# Mutating a helical minibinder against a DUF427 protein

A loop tyrosine, with acidic residues nearby and a stretch of strand rich in valine and alanine alongside, marks this site on the DUF427 domain-containing protein from Aureimonas. Facing it is an 85-residue minibinder.

Target sequence: MTMSQSEQSVRVERAVGSVVVKHHDAVIAASKAALVVHGEREAPIYYLPRQDVYFEQMTAAELPGRGAPDDRSWFSVTASGGGLDHAAWVLRRPEGELAAVEGYVGFDPDKLSVMAD

Starting binder: SPERERIIREIKGLHREALEAAREKGELSEKVKEAARRASRLVSDLKDPNKAADAAALLRAEVDDESIREIISQVIKLYFELARL

Predicted structure:
């Protein structure tokens, strides 16, 4: 099987300016040191340093299903009405280009408002 | 309520302390000044603690000095507590 892969296109860059992550009006994270990852998913994924994340607004979550890969530590958002299951994560053992986001928190742009310049 | 009033007084004190420290230490970029103005408007009327926390978080994001960032973190935590009352 010949793989036409986008792994050559996985790139990690510094975000320009400040990035804010919110659920409705509730701030989840804000940083001028965010990283943006292209090629991990179709949409860009923003990763913010742990010290810039307000964990009081989230709770640790179990893996999202039986047999789910154990490659992420998941968080669910509890602020502003809650109910955003598995909306954030930390990669457990990032490799290759993704090693740059070790210790950062990634945010699902389909579940949270990620506002970047 | 007395608990709400005490939290608000602590927020206002810490907010003032952070701004004074920013001036003293030269954290006076245009981005910091703009974020501080927005945060200051919201601290004067705490009807929406989540909006106030957002403004404080944006201010914290622009500040480099770790001791000032810590003061603002305390303000943000108090906004979260206020939102729960």
């Amino acid at each position: 099987m010949t793989m036409s892969q986008s792994e050559q296109s996985v790139r990690v860059e510094r975000a320009v300016g400040s990035v804010v992550v919110k659920h409705h009006d509730a701030v989840i994270a804000a940083s001028k040191a965010a990283l943006v990852v292209h090629g991990e998913r179709e949409a860009p994924i923003y990763y913010l340093p742990r010290q810039d994340v307000y964990f009081e607004q989230m709770t640790a979550a179990e893996l999202p299903g039986r047999g789910a890969p154990d490659d992420r530590s998941w968080f669910s958002v509890t602020a502003s009405g809650g109910g955003l299951d598995h909306a954030a994560w930390v990669l457990r053992r990032p490799e290759g280009e993704l090693a740059a986001v070790e210790g950062y928190v990634g945010f699902d742009p389909d579940k949270l408002s990620v506002m970047a310049d | 309520s007395p608990e709400r009033e005490r939290i608000i007084r602590e927020i206002k004190g810490l907010h003032r302390e952070a701004l004074e420290a920013a001036r003293e230490k030269g954290e006076l970029s245009e981005k910091v000044k703009e974020a501080a103005r927005r945060a200051s408007r919201l601290v004067s009327d705490l009807k929406d603690p989540n909006k106030a926390a957002d403004a404080a978080a944006l201010l914290r994001a622009e500040v480099d000095d770790e001791s000032i960032r810590e003061i603002i973190s305390q303000v943000i935590k108090l906004y979260f507590e206020l939102a729960r009352l």

All structures here are computed, and each mutation's effect is inferred from the modelled interface rather than measured. Every variant is made from, and compared with, the working design, meaning the best so far. Residues belong to the binder unless marked as the target's.

## Phe80Met

Phe80, on helix 4, rests against target Val27, Tyr54, Glu56 and Gln57. Is methionine a favourable change here?

Prediction: No, strongly unfavourable. No reliable bound arrangement emerges, suggesting that a flexible chain cannot replace the ring's broad packing surface.

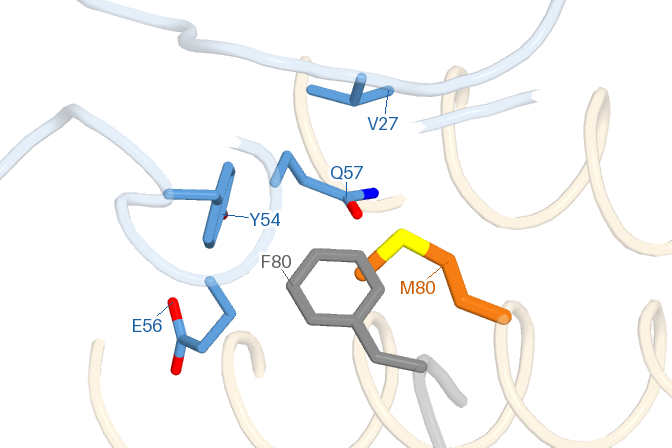
Phe80Met, with the old side chain gray, the new one orange, and target Val27, Tyr54, Glu56 and Gln57 blue. The close-ups each come from a single predicted structure, whose polar contacts are dashed; the description keeps to bonds found in a majority of the models.

## Arg60Lys + Ala61Tyr

On helix 3, Arg60 forms a salt bridge with target Asp52 and hydrogen bonds with target Tyr54 and the Gln51 backbone. Ala61 touches target Ala30 and Ser31. What do these mutations do to the interaction?

Prediction: They loosen it greatly, leaving the binder's placement uncertain. Lysine's shorter reach, tyrosine's bulk or both could be responsible.

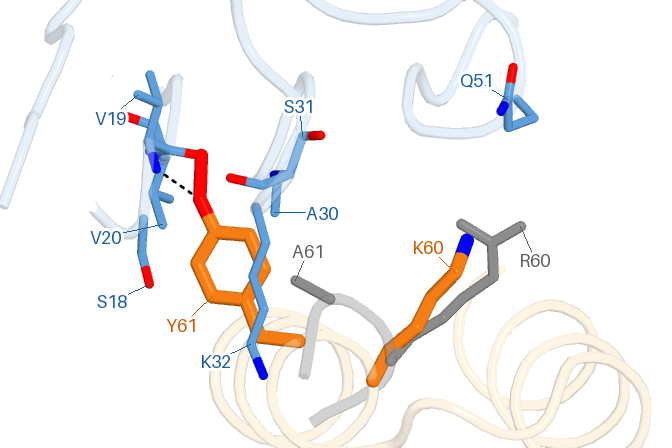
Arg60Lys + Ala61Tyr near target Ser18, Ala30, Ser31 and Gln51.

## Asp54Tyr + Ala57Leu

Also on helix 3, Asp54 pairs with target Lys22, while Ala57 meets target Val27 and Tyr54. Should this variant strengthen or weaken binding?

Prediction: It weakens binding severely, with no dependable complex. Enlarging two residues a turn apart may crowd the interface, though neither is tested alone.

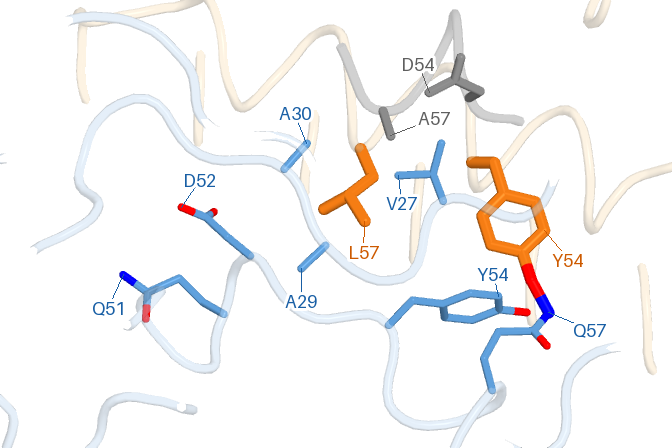
Asp54Tyr + Ala57Leu near target Val27, Ala30, Tyr54 and Gln57.

## Ala57Gly + Leu58Gly

Beside Ala57 and its contacts with target Val27 and Tyr54, Leu58 covers target Val20. Imagine both as glycine: how would affinity compare?

Prediction: Far lower, and the binder finds no settled position. Glycine probably both removes nonpolar packing and destabilizes helix 3.

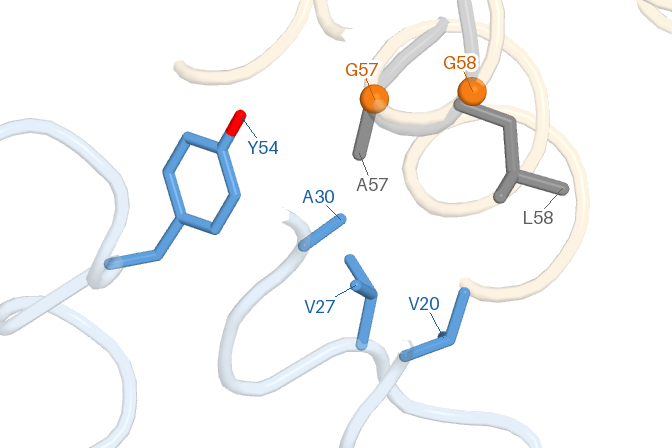
Ala57Gly + Leu58Gly laid onto the working design's pose, with target Val20, Val27, Ala30 and Tyr54.

## Ala61Trp + Ile76Tyr

Ala61 lies against target Ala30 and Ser31, and Ile76 on helix 4 against target Tyr54. Would these two aromatics make the binder better?

Prediction: Probably not; it looks much worse and cannot be placed with confidence. Either ring may need more room than the site offers.

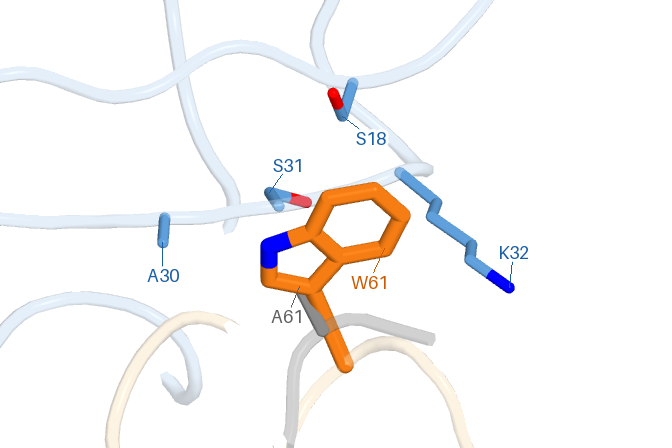
Ala61Trp near target Ser18, Ala30, Ser31 and Lys32.

## Asp54Asn

Asp54 makes a salt bridge with target Lys22, and asparagine keeps its size without the charge. Does the binder bind better with Asp54Asn?

Prediction: Yes, better, and this becomes the working design. Asn54 hydrogen-bonds to the backbone of target Asp25 and Val27 and touches target Ala26 and Val27. An amide can donate as well as accept hydrogen bonds, which probably suits this backbone better than a carboxylate does.

Elsewhere, Lys31 gains a salt bridge with target Asp117, and Leu58 reaches target Val27. Asn50 leaves target Asp25, Ala61 leaves target Ser31, and Arg60 loses its bond to target Tyr54.

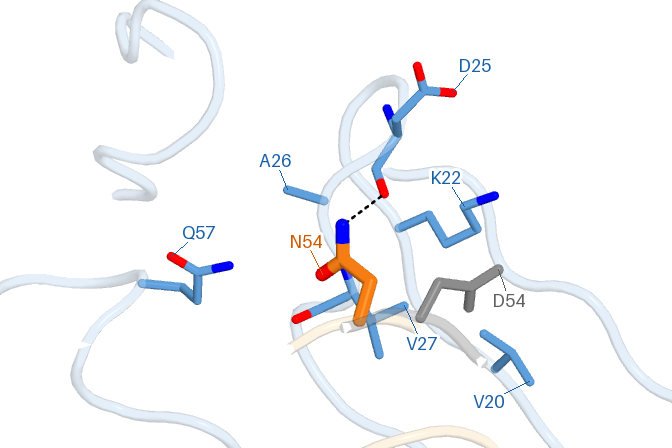
Asp54Asn near target Lys22, Asp25, Ala26 and Val27.

## Ala57Tyr

The methyl group of Ala57 still faces target Val27 and Tyr54. Is tyrosine a favourable replacement?

Prediction: No, highly unfavourable. No convincing complex forms, perhaps because the ring is too large to fit between helix and target.

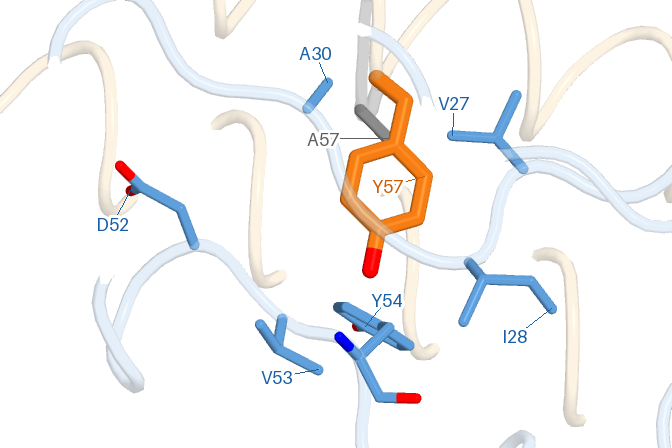
Ala57Tyr near target Val27, Ala30, Asp52 and Tyr54.

## Leu58His + Phe80Leu

Leu58 contacts target Val20 and Val27, while Phe80 contacts target Tyr54, Glu56 and Gln57. What does this pair do to the interaction?

Prediction: It loosens it sharply, and the binding geometry becomes unclear. Polar histidine may suit the valines poorly, and leucine may cover less than the ring did.

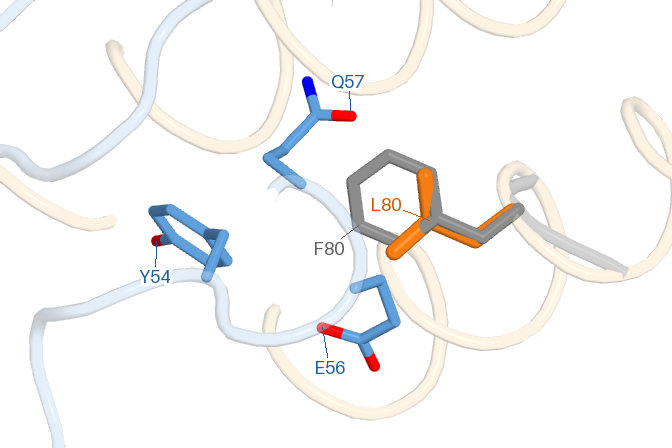
Phe80Leu laid onto the working design's pose, with target Tyr54, Glu56 and Gln57.

## Arg60Ala + Phe80Tyr

Arg60 holds target Asp52 and the Gln51 backbone, and Phe80 leans on target Tyr54, Glu56 and Gln57. Should binding strengthen or weaken?

Prediction: It weakens greatly, without a trustworthy bound position. Losing arginine's polar bonds could be enough, so the effect of the added hydroxyl remains unknown.

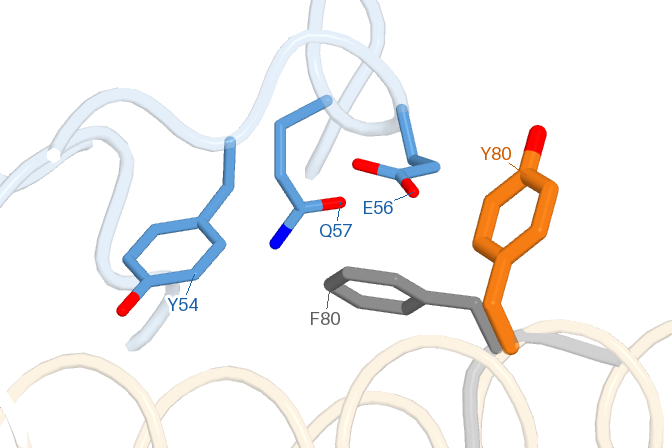
Phe80Tyr laid onto the working design's pose, with target Tyr54, Glu56 and Gln57.

## Asn54Glu + Ala61Trp

Asn54 bonds to the backbone of target Asp25 and Val27, and Ala61 touches target Ala30. How would affinity compare with both mutations?

Prediction: Much lower. The binder shifts, Glu54 pairs with target Lys22, and Trp61 bonds to the target Ala30 backbone while touching target Ser31, Lys32 and Asp52. Ala57 and Leu58 leave target Val27, Lys31 loses its salt bridge, and Asp48 approaches the like-charged target Asp25. The new contacts apparently cannot repay those costs.

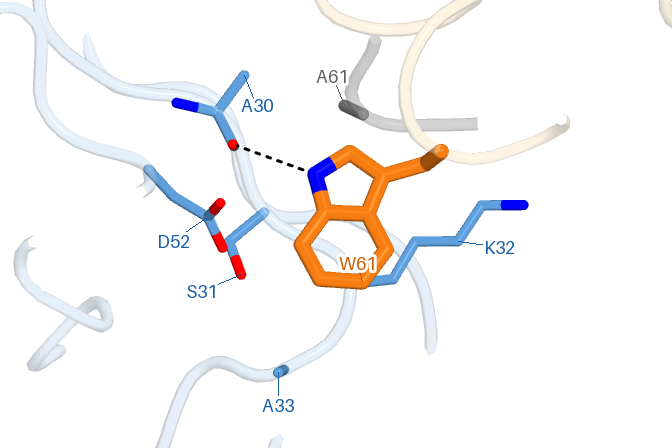
Ala61Trp near target Ala30, Ser31, Lys32 and Asp52.

## Lys31Tyr

Lys31 reaches from helix 2 to pair with target Asp117. Would tyrosine make the binder better?

Prediction: Probably not; it looks far worse. Tyr31 finds no lasting partner, and Glu62 loses its backbone hydrogen bond to target Lys32. The charge pair seems to matter despite lying outside helices 3 and 4.

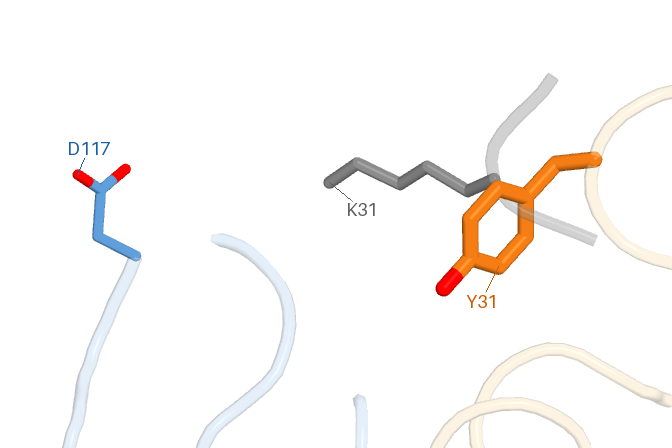
Lys31Tyr with target Asp117.

## Ala53Leu + Ala57Ile

On helix 3, Ala53 has no consistent target contact, while Ala57 touches target Val27 and Tyr54. Does the binder bind better with both enlarged?

Prediction: Yes, better, and both join Asn54 in the working design. Ile57 keeps alanine's partners, and Leu53 remains without one. Arg60 regains its bond to target Tyr54, while Asn54 leaves target Ala26 and Leu58 leaves target Val27. Isoleucine may fill the nonpolar space more completely, but neither mutation can be credited alone.

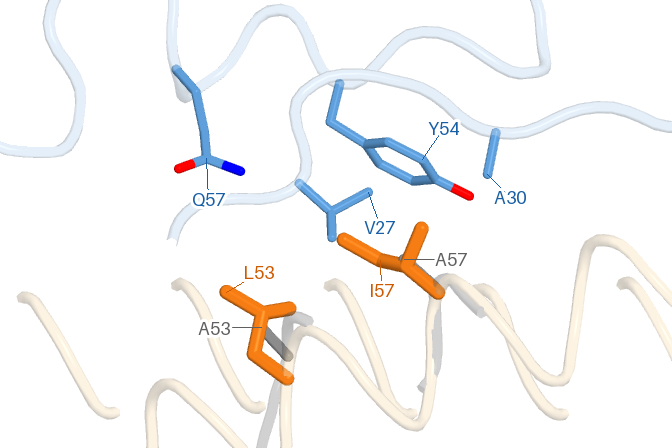
Ala53Leu + Ala57Ile near target Val27, Ala30, Tyr54 and Gln57.

## Ala61Gln

Ala61 sits against target Ala30. Is glutamine a favourable change?

Prediction: No, very unfavourable. Gln61 hydrogen-bonds to target Ser18 and the Ser31 backbone. Glu62 trades its hydrogen bonds for a salt bridge with target Lys32, and Leu58 leaves target Val20. The longer side chain appears to gain contacts at its neighbours' expense.

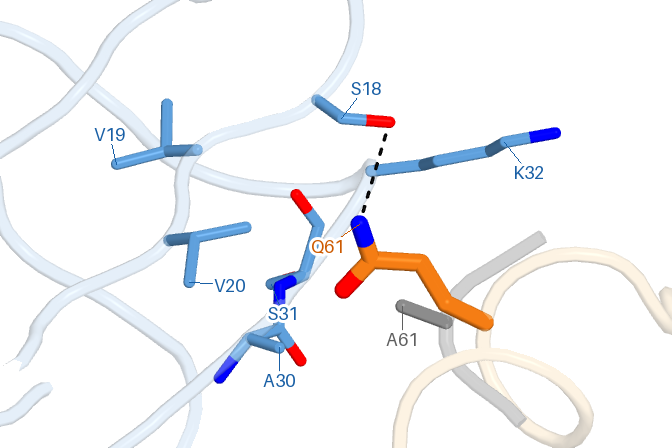
Ala61Gln near target Ser18, Val20, Ala30, Ser31 and Lys32.

## Ile57Tyr

Ile57 nestles against target Val27 and Tyr54. What does tyrosine do to the interaction?

Prediction: It loosens it greatly. Tyr57 keeps those partners and hydrogen-bonds to target Gln57, but Arg60 loses target Asp52 and Tyr54, and Phe80 loses target Glu56. As with Ala57Tyr, excess bulk is the likely cause.

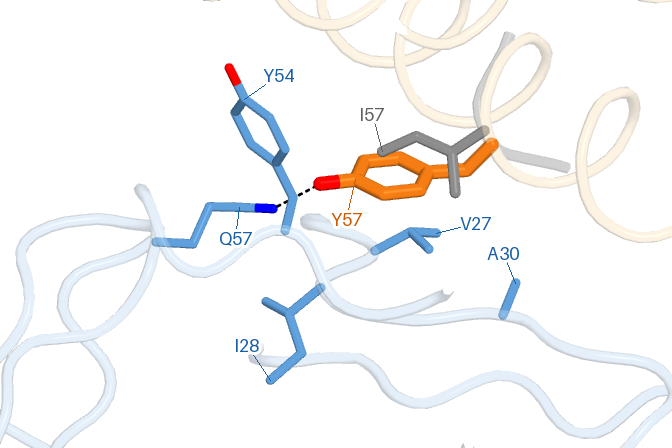
Ile57Tyr near target Val27, Tyr54 and Gln57.

## Asn54Asp + Ile57Lys

Asn54 bonds to the backbone of target Asp25 and Val27, and Ile57 covers target Val27 and Tyr54. Should these charged replacements strengthen or weaken binding?

Prediction: They weaken it. Asp54 keeps the backbone bond to target Val27 but not Asp25. Lys57 preserves the packing and bonds to target Gln57 and the Val27 backbone. Partly burying charges may cost more than these bonds return.

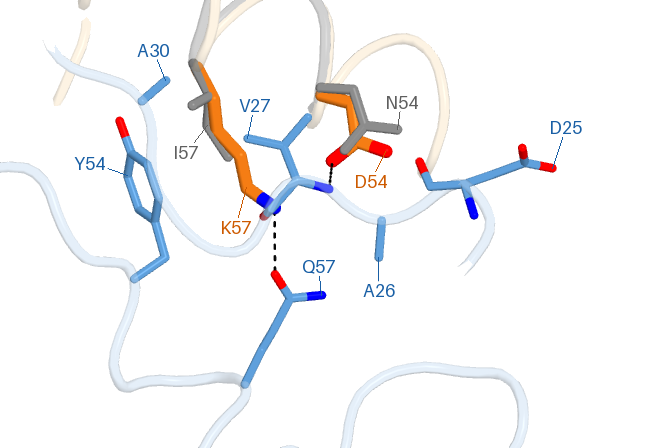
Asn54Asp + Ile57Lys near target Asp25, Val27, Tyr54 and Gln57.

## Arg60Trp

Arg60 links target Gln51, Asp52 and Tyr54. Imagine tryptophan in its place: how would affinity compare?

Prediction: Far lower, with no well-defined complex. A rigid, neutral ring presumably cannot reproduce arginine's charge and spread of hydrogen bonds.

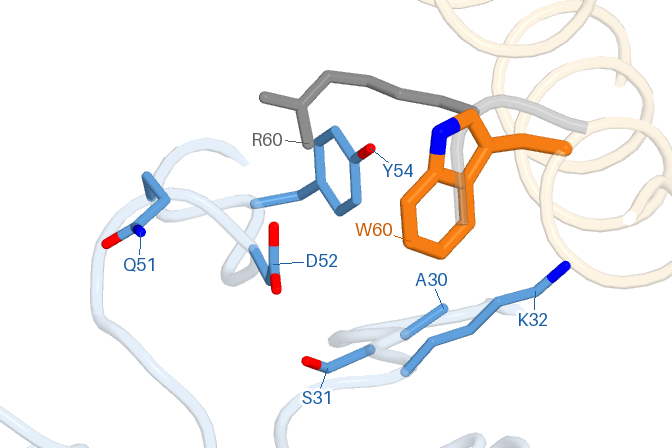
Arg60Trp near target Gln51, Asp52 and Tyr54.

## Arg60Asn

Arg60 makes polar bonds to target Gln51, Asp52 and Tyr54. Would asparagine, also polar, make the binder better?

Prediction: Probably not; it looks worse. Asn60 only grazes target Tyr54, suggesting that polarity without length and charge is insufficient.

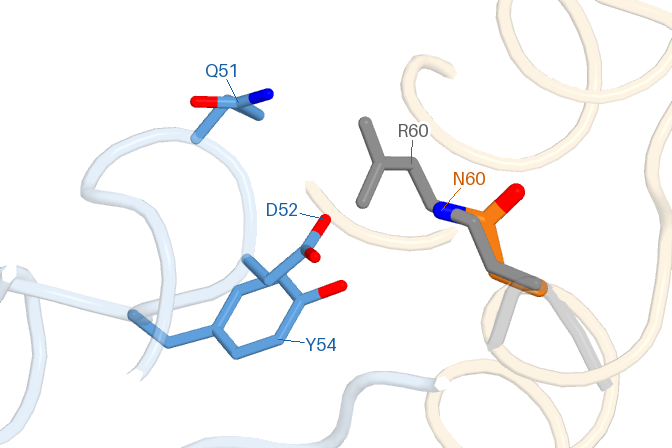
Arg60Asn near target Gln51, Asp52 and Tyr54.

## Leu58Ala + Glu62Arg

Leu58 touches target Val20. Further along helix 3, Glu62 hydrogen-bonds to target Ser18 and makes a backbone hydrogen bond to target Lys32. Does this variant bind better?

Prediction: No, much worse. Arg62 pairs with target Asp117 instead, Ala58 loses contact, and Asn54 loses its bond to the target Val27 backbone. The new salt bridge probably cannot offset the lost packing and hydrogen bonds.

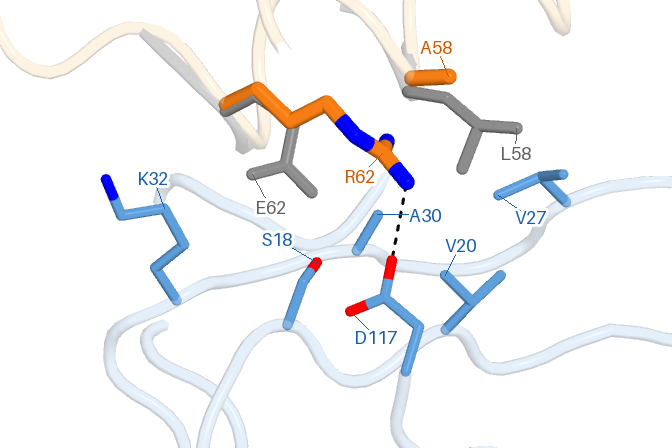
Leu58Ala + Glu62Arg near target Ser18, Val20, Lys32 and Asp117.

## Glu62Gln + Phe80Gly

Glu62 bonds to target Ser18 and Lys32, and Phe80 spans target Tyr54, Glu56 and Gln57. Is this pair favourable for binding?

Prediction: No, strongly unfavourable. Gln62 retains only target Ser18, Gly80 scarcely reaches target Tyr54, and Arg60 loses target Asp52 and Tyr54, although Leu53 now touches that tyrosine. Removing the ring is a plausible cause, given Phe80Met, but Glu62Gln may contribute.

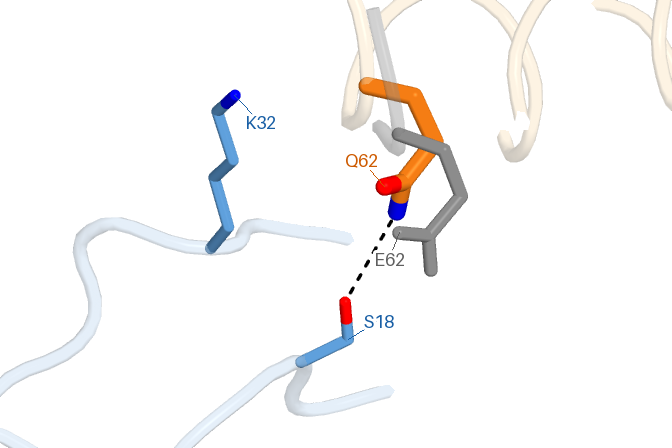
Glu62Gln near target Ser18 and Lys32.

## The final design

The best design is Ala53Leu + Asp54Asn + Ala57Ile. Its interface is confidently modelled, and it is predicted to bind far better than the start.

Final sequence: SPERERIIREIKGLHREALEAAREKGELSEKVKEAARRASRLVSDLKDPNKALNAAILLRAEVDDESIREIISQVIKLYFELARL

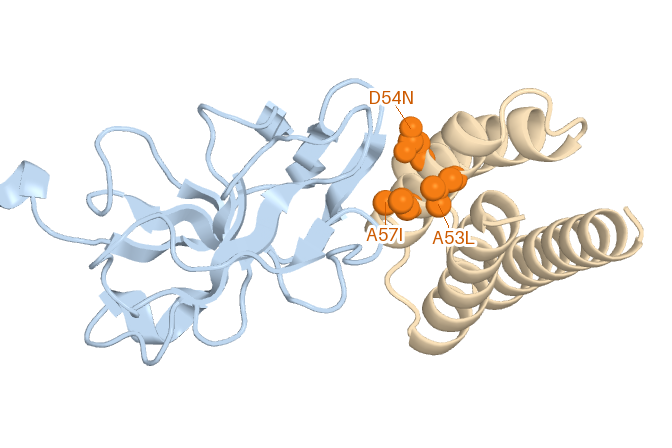
The final complex, with the target pale blue, the binder pale orange and the side chains that differ from the start as orange spheres.

## What this target wants from a binder

The predictions favour nonpolar packing around target Tyr54, supplied by a medium-sized aliphatic residue, Ile57, together with Ile76 and the ring of Phe80. Ile57 also covers target Val27, and Leu58 extends the patch to target Val20. Leu53, Leu58 and Ile76 feature only in paired mutations, so their individual worth is uncertain.

Around this patch, the favoured polar groups are a neutral amide at binder position 54 for the target backbone, arginine at 60 for target Gln51, Asp52 and Tyr54, and lysine at 31 for target Asp117. Glu62 bonds to target Ser18 and Lys32, while the untested Asp64 and Arg69 pair with target Lys32 and Asp52, respectively.

The predictions argue against enlarging Ala61, placing tyrosine at binder position 57 or an acid at 54, and replacing Lys31, Arg60 or Phe80. They also caution against judging a side chain by its own new contacts, since Gln61 and Tyr57 each add hydrogen bonds while their neighbours lose others, and predicted binding falls sharply.